Antibody variants against a lipoate–protein ligase

This site on a lipoate–protein ligase from an unclassified Candidatus Bathyarchaeota organism sets aromatic and aliphatic side chains on strands beside acidic ones on helices. A binder has to cover the nonpolar surface while compensating any charged groups it takes out of water.

Target sequence: MGRAAYKVEGGKLIKVQLEERDGRIEKVRIMGDFFLHPEDLIEEIERDLVGKALEEGVLASSIEALIEERGATLLGASPRDIARCIIMASEEGR

Starting antibody Fv: VH: QVQLVQSGAEVKKPGASVKVSCKASGYTFTKSVMHWVRQAPGQGLEWMGYIVLKNGKKKYNEKFKGKATMTSDTSASTAYMELSSLRSDDTAVYYCARQGVGGKISIYWGQGTTVTVSS VL: DIVMTQSPSTLSASVGDRVTITCKASQSIYTKLAWYQQKPGKAPKLLISDASSLQSGVPSRFSGSGSGTEFTLTISSLQPDDFATYFCQQSGKNPYTFGQGTKLEIK

In silico complex, binder last:
């Protein structure tokens, strides 16, 4: 279980709880006071990331693609900011 | 200090339109989402939609598509909501509510604008 | 749309009392629930976001809990300033929806 908190410069706080196995996401919780509409999309993002490699570019692209596909609004944190926080959580567990 | 000051009360006849303004101060205007919420007399609150003030992206509650039009003027730090084809059941207090997208700013509400639609 | 059902509709209590207001969502909204306080003629004021996160400047006697479909607002020791109407609001699904309100009155 890894954990991280990341305050985006000029933005919002991101918090992550991460369970990983063999360098891939087994379970992830993404929290924070950034704006996401619809807000329950966070659960779909969390599910979509399961099985992904713990590589910032991979995670950022996956998050961005889902946001675009759903026509969602994400403000105060970018897909790369969220991905960075996940990588920080994986580094905390090592 | 965050402040949202809304335009004054309006009395309109059915079929008319009204444009409510919401002037913001105390934060960077473009770093926020402006929500619009209405409250009919003695009733609960009803979310109408939001506008992203930096880029004008909008999301309407489907119930209000075609009724409400949200816009903004960055140079005046002002958001607007126009209601068209007013009916008596559009009588309500209309609130703007600002949600910040930078820093640790929470949600702040304007004082409300009463719109009365009567024959 | 997600229906938010508050209970009770009206609650009578005395200064110093502990009170609990319940909000039920017709579908899971995870933790995407806010609590608002509204006094007559005034705009709503945000108390709690994300089910349990207390807003800055809100007294610690206010607390929120819950996830999924059931949520509670608790005021541990009522003060005179707390007599108002309370609304829950979900932001998990489009459109955002509010509960019908709970009027907290002095006994």
């Amino acid at each position: 279980m890894g954990r991280a908190a990341y305050k985006v410069e000029g933005g919002k706080l991101i918090k992550v709880q991460l369970e990983e196995r063999d360098g891939r996401i087994e379970k992830v919780r993404i929290m924070g006071d950034f704006f996401l509409h619809p807000e329950d999309l966070i659960e779909e993002i969390e599910r979509d990331l399961v099985g992904k490699a713990l590589e910032e570019g991979v995670l950022a692209s996956s998050i961005e693609a889902l946001i675009e596909e759903r026509g969602a609004t994400l403000l105060g944190a970018s897909p790369r900011d969220i991905a960075r926080c996940i990588i920080m959580a994986s580094e905390e567990g090592r | 200090q965050v402040q949202l000051v809304q335009s004054g009360a309006e009395v309109k006849k059915p079929g008319a339109s009204v444009k409510v303004s919401c002037k913001a101060s105390g934060y960077t205007f473009t770093k926020s989402v402006m929500h619009w919420v209405r409250q009919a007399p003695g009733q609960g609150l009803e979310w109408m939609g939001y506008i992203v003030l930096k880029n004008g992206k909008k999301k309407y509650n489907e119930k209000f598509k075609g009724k409400a039009t949200m816009t903004s003027d960055t140079s005046a730090s002002t958001a607007y909501m126009e209601l068209s084809s007013l009916r008596s059941d559009d009588t309500a207090v209309y609130y703007c509510a600002r949600q910040g997208v930078g820093g640790k700013i929470s949600i702040y509400w304007g004082q409300g604008t009463t719109v009365t639609v009567s024959s | 749309d997600i229906v938010m059902t508050q209970s009770p509709s009206t609650l009578s209590a005395s200064v110093g009392d502990r009170v609990t207001i319940t909000c039920k969502a017709s579908q899971s909204i995870y933790t995407k629930l806010a609590w608002y306080q509204q006094k007559p003629g005034k705009a709503p004021k945000l108390l709690i976001s994300d089910a349990s996160s207390l807003q800055s400047g809100v007294p610690s006697r206010f607390s929120g809990s819950g996830s999924g479909t059931e949520f509670t607002l608790t005021i541990s020791s009522l003060q005179p300033d707390d007599f108002a109407t309370y609304f829950c609001q979900q932001s998990g699904k489009n459109p955002y929806t509010f509960g019908q309100g709970t009027k907290l009155e002095i006994k």

All structures and effects on binding here are computed, not measured, and reflect how a structure prediction model judges the interface. Antibody residues carry H: (heavy) or L: (light) and are numbered sequentially along each chain; target residues have no prefix. Each variant is built on and compared with the parent, the best design so far.

1. H:Gln99 rests against Phe35, and H:Lys104 grazes Lys12. Is the variant with H:glutamine 99 to methionine and H:lysine 104 to aspartate worse at binding than the parent? Prediction: yes, worse. The model cannot place it reliably. Losing a polar amide or reversing a charge could be responsible, but the pair does not separate the two.

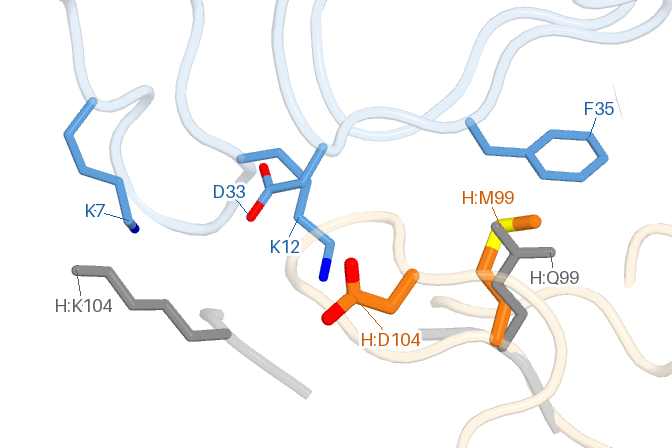
H:glutamine 99 to methionine and H:lysine 104 to aspartate are laid onto the parent's pose near Lys12, Asp33 and Phe35, with old side chains gray, new ones orange and target residues blue. Each close-up shows one of several predicted models, with close polar atoms joined by dashes; the text counts only contacts that most of the models share.

2. H:Val33 sits against Phe35. Is binding worse or better with H:valine 33 to phenylalanine? Prediction: worse. No dependable pose emerges. Both side chains are nonpolar, so the likely trouble is size, with a ring crowding a space that valine fits.

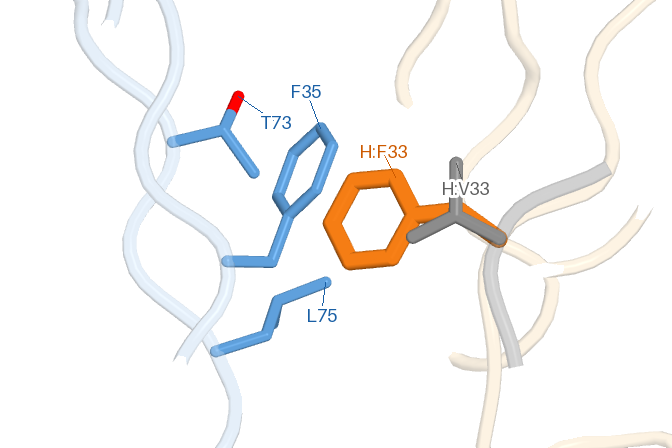
H:valine 33 to phenylalanine is overlaid near Phe35, Thr73 and Leu75.

3. H:Ile107 has no lasting target contact, while L:Gly92 makes a backbone-to-backbone hydrogen bond with Asp40. Would dropping the variant with H:isoleucine 107 to phenylalanine and L:glycine 92 to alanine mean missing a better binder? Prediction: no, binding declines. Its placement is uncertain. Added bulk might distort either loop, and neither replacement can be blamed alone.

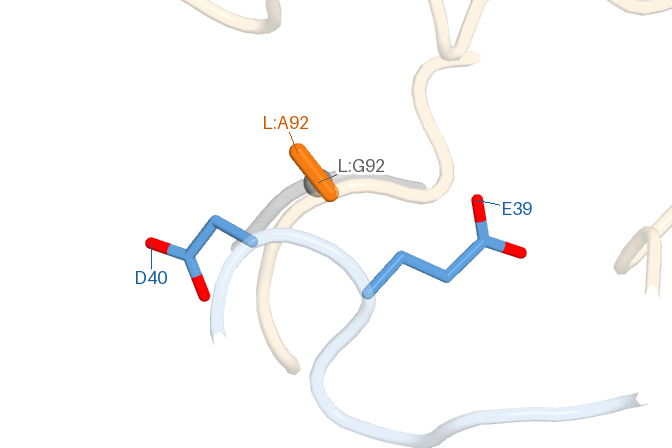
L:glycine 92 to alanine is overlaid near Glu39 and Asp40.

4. L:Tyr30 hydrogen-bonds to Arg29 and lies against it, Ile42 and Glu43. How does L:tyrosine 30 to glycine look for binding? Prediction: unremarkable, with binding about the same. Glycine keeps no steady contact, and the backbone bond from H:Gly100 to Lys12 also goes. The tyrosine apparently contributes less than its contacts suggest. The parent stays.

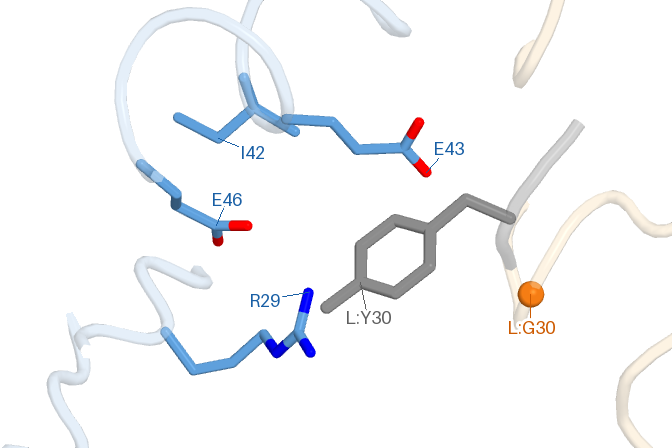
L:tyrosine 30 to glycine is shown with Arg29, Ile42 and Glu43.

5. L:Ser91 touches Glu39 and hydrogen-bonds to it. Does L:serine 91 to tyrosine improve or worsen binding? Prediction: it worsens it. The model finds no convincing arrangement. Tyrosine also has a hydroxyl, but carries it on a bulky ring, probably too far out to make the same bond.

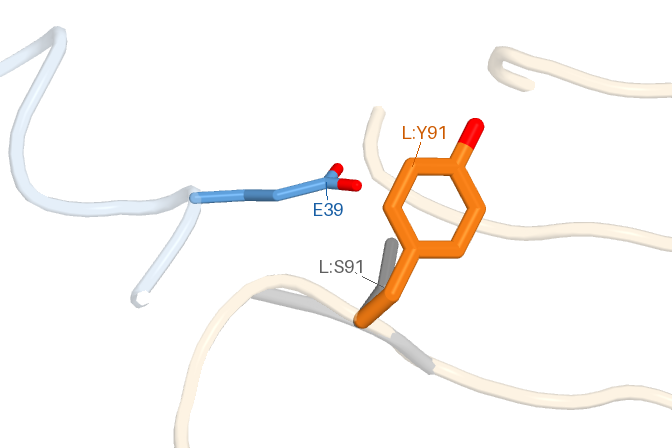
L:serine 91 to tyrosine is overlaid beside Glu39.

6. H:Lys57 hydrogen-bonds to the backbone of Ala72, and L:Lys93 lies against Asp40 in a salt bridge. Does the variant with H:lysine 57 to isoleucine and L:lysine 93 to arginine bind more strongly? Prediction: no, it appears to bind more weakly. Its pose is unreliable. Isoleucine cannot donate a side-chain hydrogen bond, and arginine keeps the charge but changes its shape; either could matter.

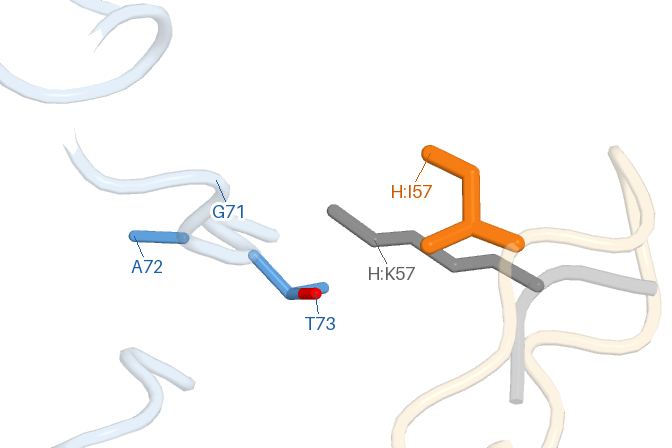
H:lysine 57 to isoleucine is shown with Gly71, Ala72 and Thr73.

7. H:Lys104 only brushes Lys12. Is the H:lysine 104 to isoleucine variant worse at binding than the parent? Prediction: yes, worse. The complex is poorly defined, and so faint a contact does not explain why. The positive charge may help near this acidic site, or lysine may support the loop's shape.

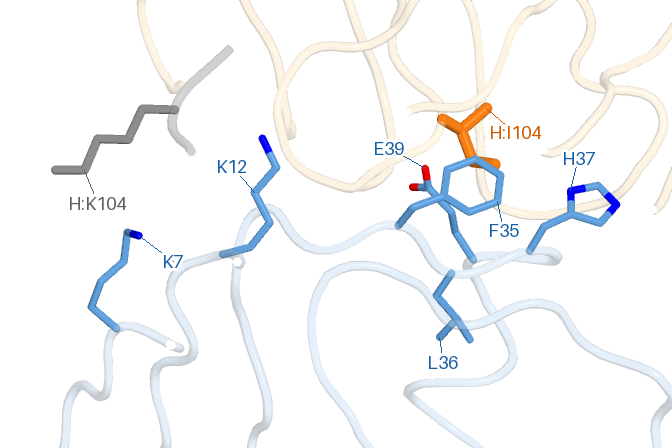
H:lysine 104 to isoleucine is overlaid near Lys12, Phe35 and Glu39.

8. H:Tyr50 lies against Phe35 and His37 and hydrogen-bonds to Thr73, while L:Gly92 bonds to the Asp40 backbone. Is binding worse or better with H:tyrosine 50 to histidine and L:glycine 92 to histidine? Prediction: worse. No trustworthy pose results. One replacement shrinks a well-placed ring and the other adds a ring where there is none, so both are plausible causes.

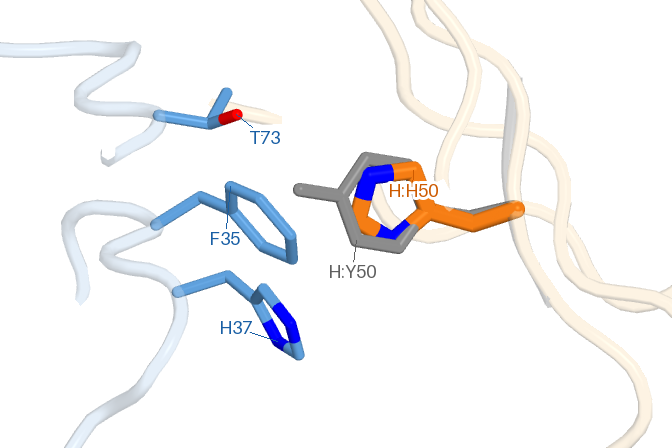
H:tyrosine 50 to histidine is overlaid near Phe35, His37 and Thr73.

9. H:Tyr50 spans Phe35, His37 and Thr73. Would leaving out H:tyrosine 50 to glutamate mean missing a better binder? Prediction: no, binding declines. The model cannot settle on a placement. Glutamate probably fails to replace the broad aromatic surface that tyrosine offers the target's rings.

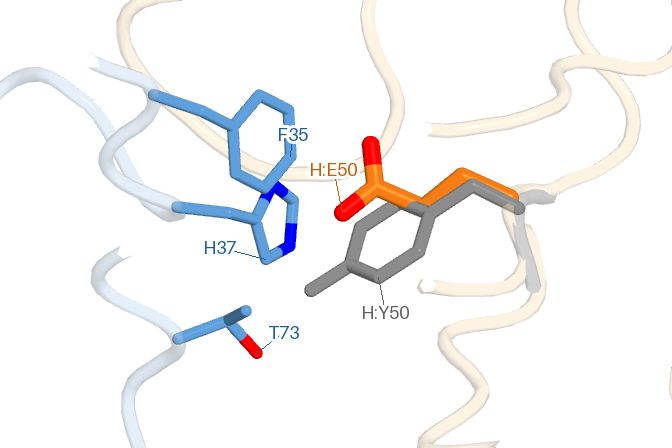
H:tyrosine 50 to glutamate is overlaid near Phe35, His37 and Thr73.

10. L:Lys32 rests against Glu39. How does L:lysine 32 to tyrosine look for binding? Prediction: promising, as binding improves. The tyrosine lies against Glu39 and Asp40 and hydrogen-bonds to Glu43. The pose shifts: H:Trp47 meets His37 and L:Asn94 hydrogen-bonds to it, although H:Gly100 loses its bond to Lys12 and L:Asp50 comes near the like-charged Glu39. A ring with a hydrogen-bond donor seems to suit this acidic patch better than a lysine that forms no salt bridge. This variant becomes the parent.

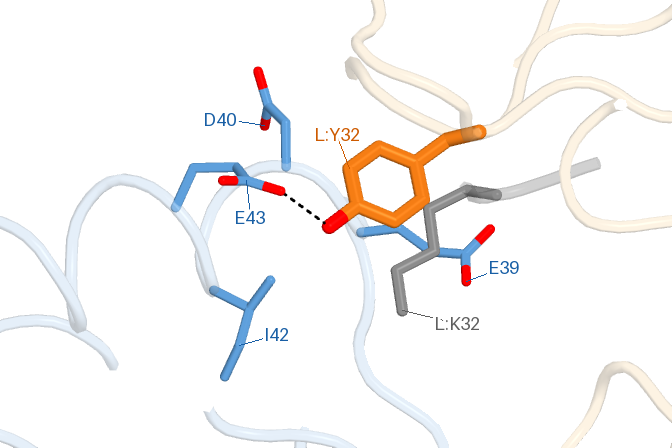
L:lysine 32 to tyrosine is shown with Glu39, Asp40 and Glu43.

11. L:Gly92 still pairs its backbone with that of Asp40. Does L:glycine 92 to histidine, on its own, improve or worsen binding? Prediction: it worsens it greatly. No credible pose remains. The close approach of the backbones may leave no room for a side chain, or may need a conformation that glycine adopts most easily.

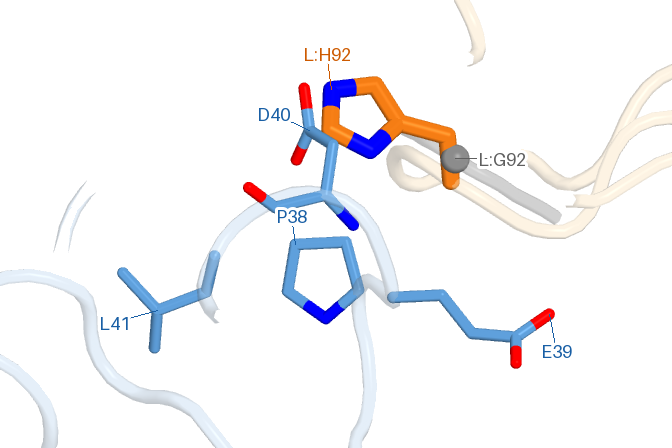
L:glycine 92 to histidine is overlaid near Pro38, Glu39 and Asp40.

12. L:Tyr30 now touches Asp40 and Glu43 and hydrogen-bonds to Arg47. Does the L:tyrosine 30 to serine variant bind more strongly? Prediction: no, it appears comparable. Serine hydrogen-bonds to Glu43 instead. As with glycine here, the ring seems dispensable. The parent is unchanged.

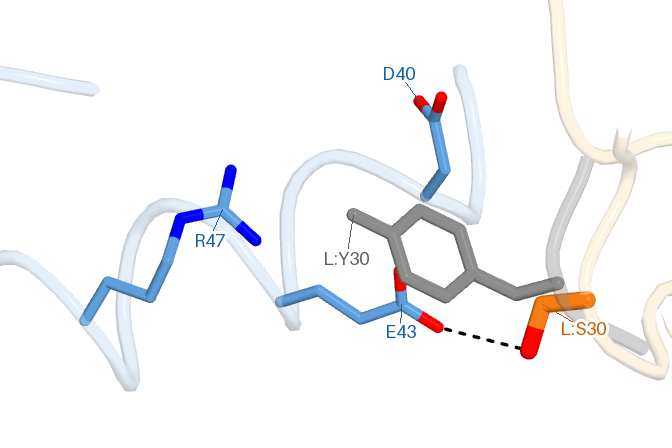
L:tyrosine 30 to serine is shown with Asp40, Glu43 and Arg47.

13. H:Ile105 makes only glancing contact with Asp33. Is the H:isoleucine 105 to lysine variant worse at binding than the parent? Prediction: no, it is better. Lysine forms a salt bridge with Glu39. Its length and positive charge likely give that carboxylate a partner that isoleucine cannot supply. The replacement is carried forward.

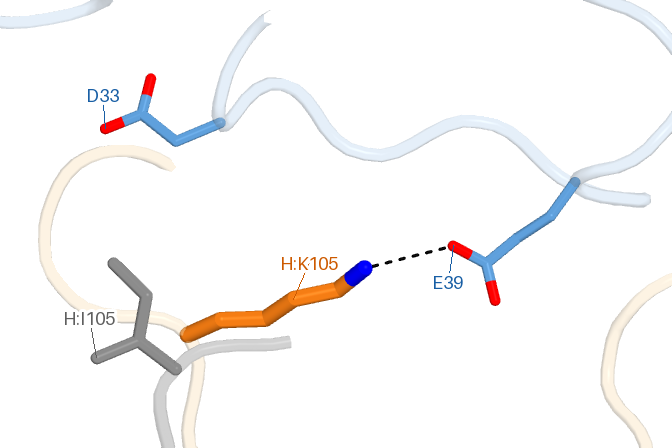
H:isoleucine 105 to lysine is shown with Asp33 and Glu39.

14. H:Val101 leans on Leu75, and L:Tyr30 contacts Asp40, Glu43 and Arg47. Is binding worse or better with H:valine 101 to serine and L:tyrosine 30 to serine? Prediction: better. H:Ser101 grazes Lys12, and L:Ser30 hydrogen-bonds to Glu43. Elsewhere, H:Lys31 bonds to the Gly10 backbone, H:His35 meets Phe35, and H:Gly100 regains its bond to Lys12. L:Ser30 alone is neutral in the previous parent, which hints that H:Ser101 lets the heavy-chain loops settle, but no variant isolates it. Both replacements are kept.

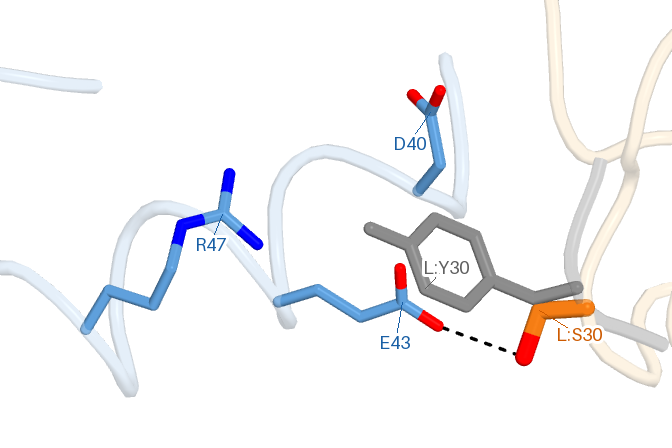
L:tyrosine 30 to serine appears beside Asp40, Glu43 and Arg47.

15. H:Lys104 now just reaches Asp33. Would dropping H:lysine 104 to glutamate mean missing a better binder? Prediction: no, binding declines sharply. The model has no firm placement for it. Repulsion from the target's acids may contribute, but neutral isoleucine also fares worse here, so losing the lysine itself probably matters.

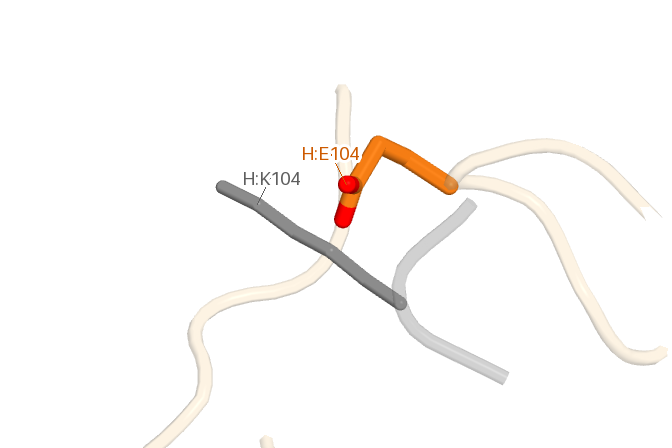
H:lysine 104 to glutamate is laid onto the parent's pose, with no target residue near enough to draw.

16. H:Tyr50 lies against Phe35, His37 and Thr73, hydrogen-bonding to the threonine. How does H:tyrosine 50 to asparagine look for binding? Prediction: poor, as binding deteriorates severely. Asparagine holds no steady target contact, and the antibody takes a different pose. Together with the histidine and glutamate variants, this suggests that a smaller polar group cannot stand in for tyrosine's ring and reach.

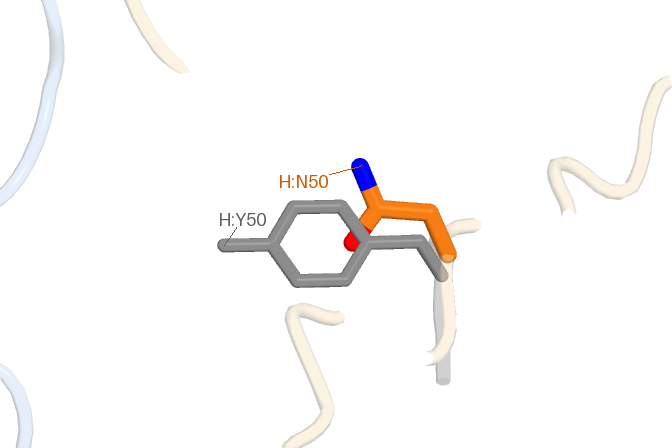
H:tyrosine 50 to asparagine is shown with the parent laid onto the variant's pose and no target residue near enough to draw.

The best design is variant 14, which is predicted to bind far better than the start. It carries L:lysine 32 to tyrosine, H:isoleucine 105 to lysine, H:valine 101 to serine and L:tyrosine 30 to serine.

Final sequence: VH: QVQLVQSGAEVKKPGASVKVSCKASGYTFTKSVMHWVRQAPGQGLEWMGYIVLKNGKKKYNEKFKGKATMTSDTSASTAYMELSSLRSDDTAVYYCARQGSGGKKSIYWGQGTTVTVSS VL: DIVMTQSPSTLSASVGDRVTITCKASQSISTYLAWYQQKPGKAPKLLISDASSLQSGVPSRFSGSGSGTEFTLTISSLQPDDFATYFCQQSGKNPYTFGQGTKLEIK

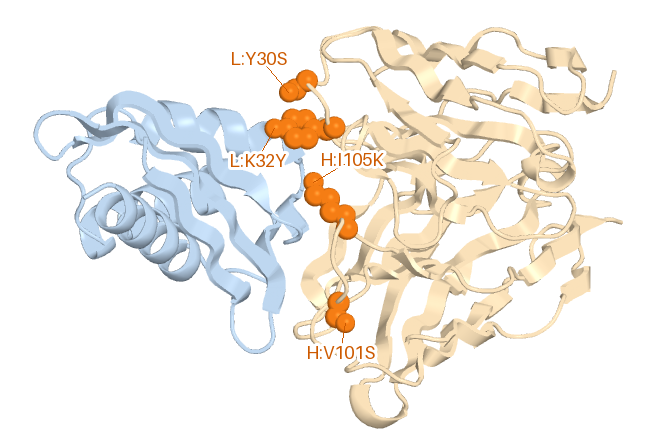
The final complex shows the target in pale blue and the binder in pale orange, with side chains that differ from the start as orange spheres.

Against the strands, the predictions favor tyrosine at H:50 covering Phe35, His37 and Thr73, with compact valine at H:33 beside Phe35. H:His35 and H:Gln99 also meet Phe35, while H:Trp47, H:Lys59, L:Asn94 and L:Tyr96 surround His37. At the acidic patch, they favor tyrosine at L:32, lysine at H:105 to pair with Glu39, and small residues, serine at L:91 and glycine at L:92, that let the backbones hydrogen-bond. They also favor keeping lysine at H:104 despite its slight contact. L:30 tolerates small side chains, and serine there is favored together with serine at H:101. The changes they warn against are added bulk at H:33, L:91 or L:92, smaller polar residues at H:50, and acidic or nonpolar residues at H:104.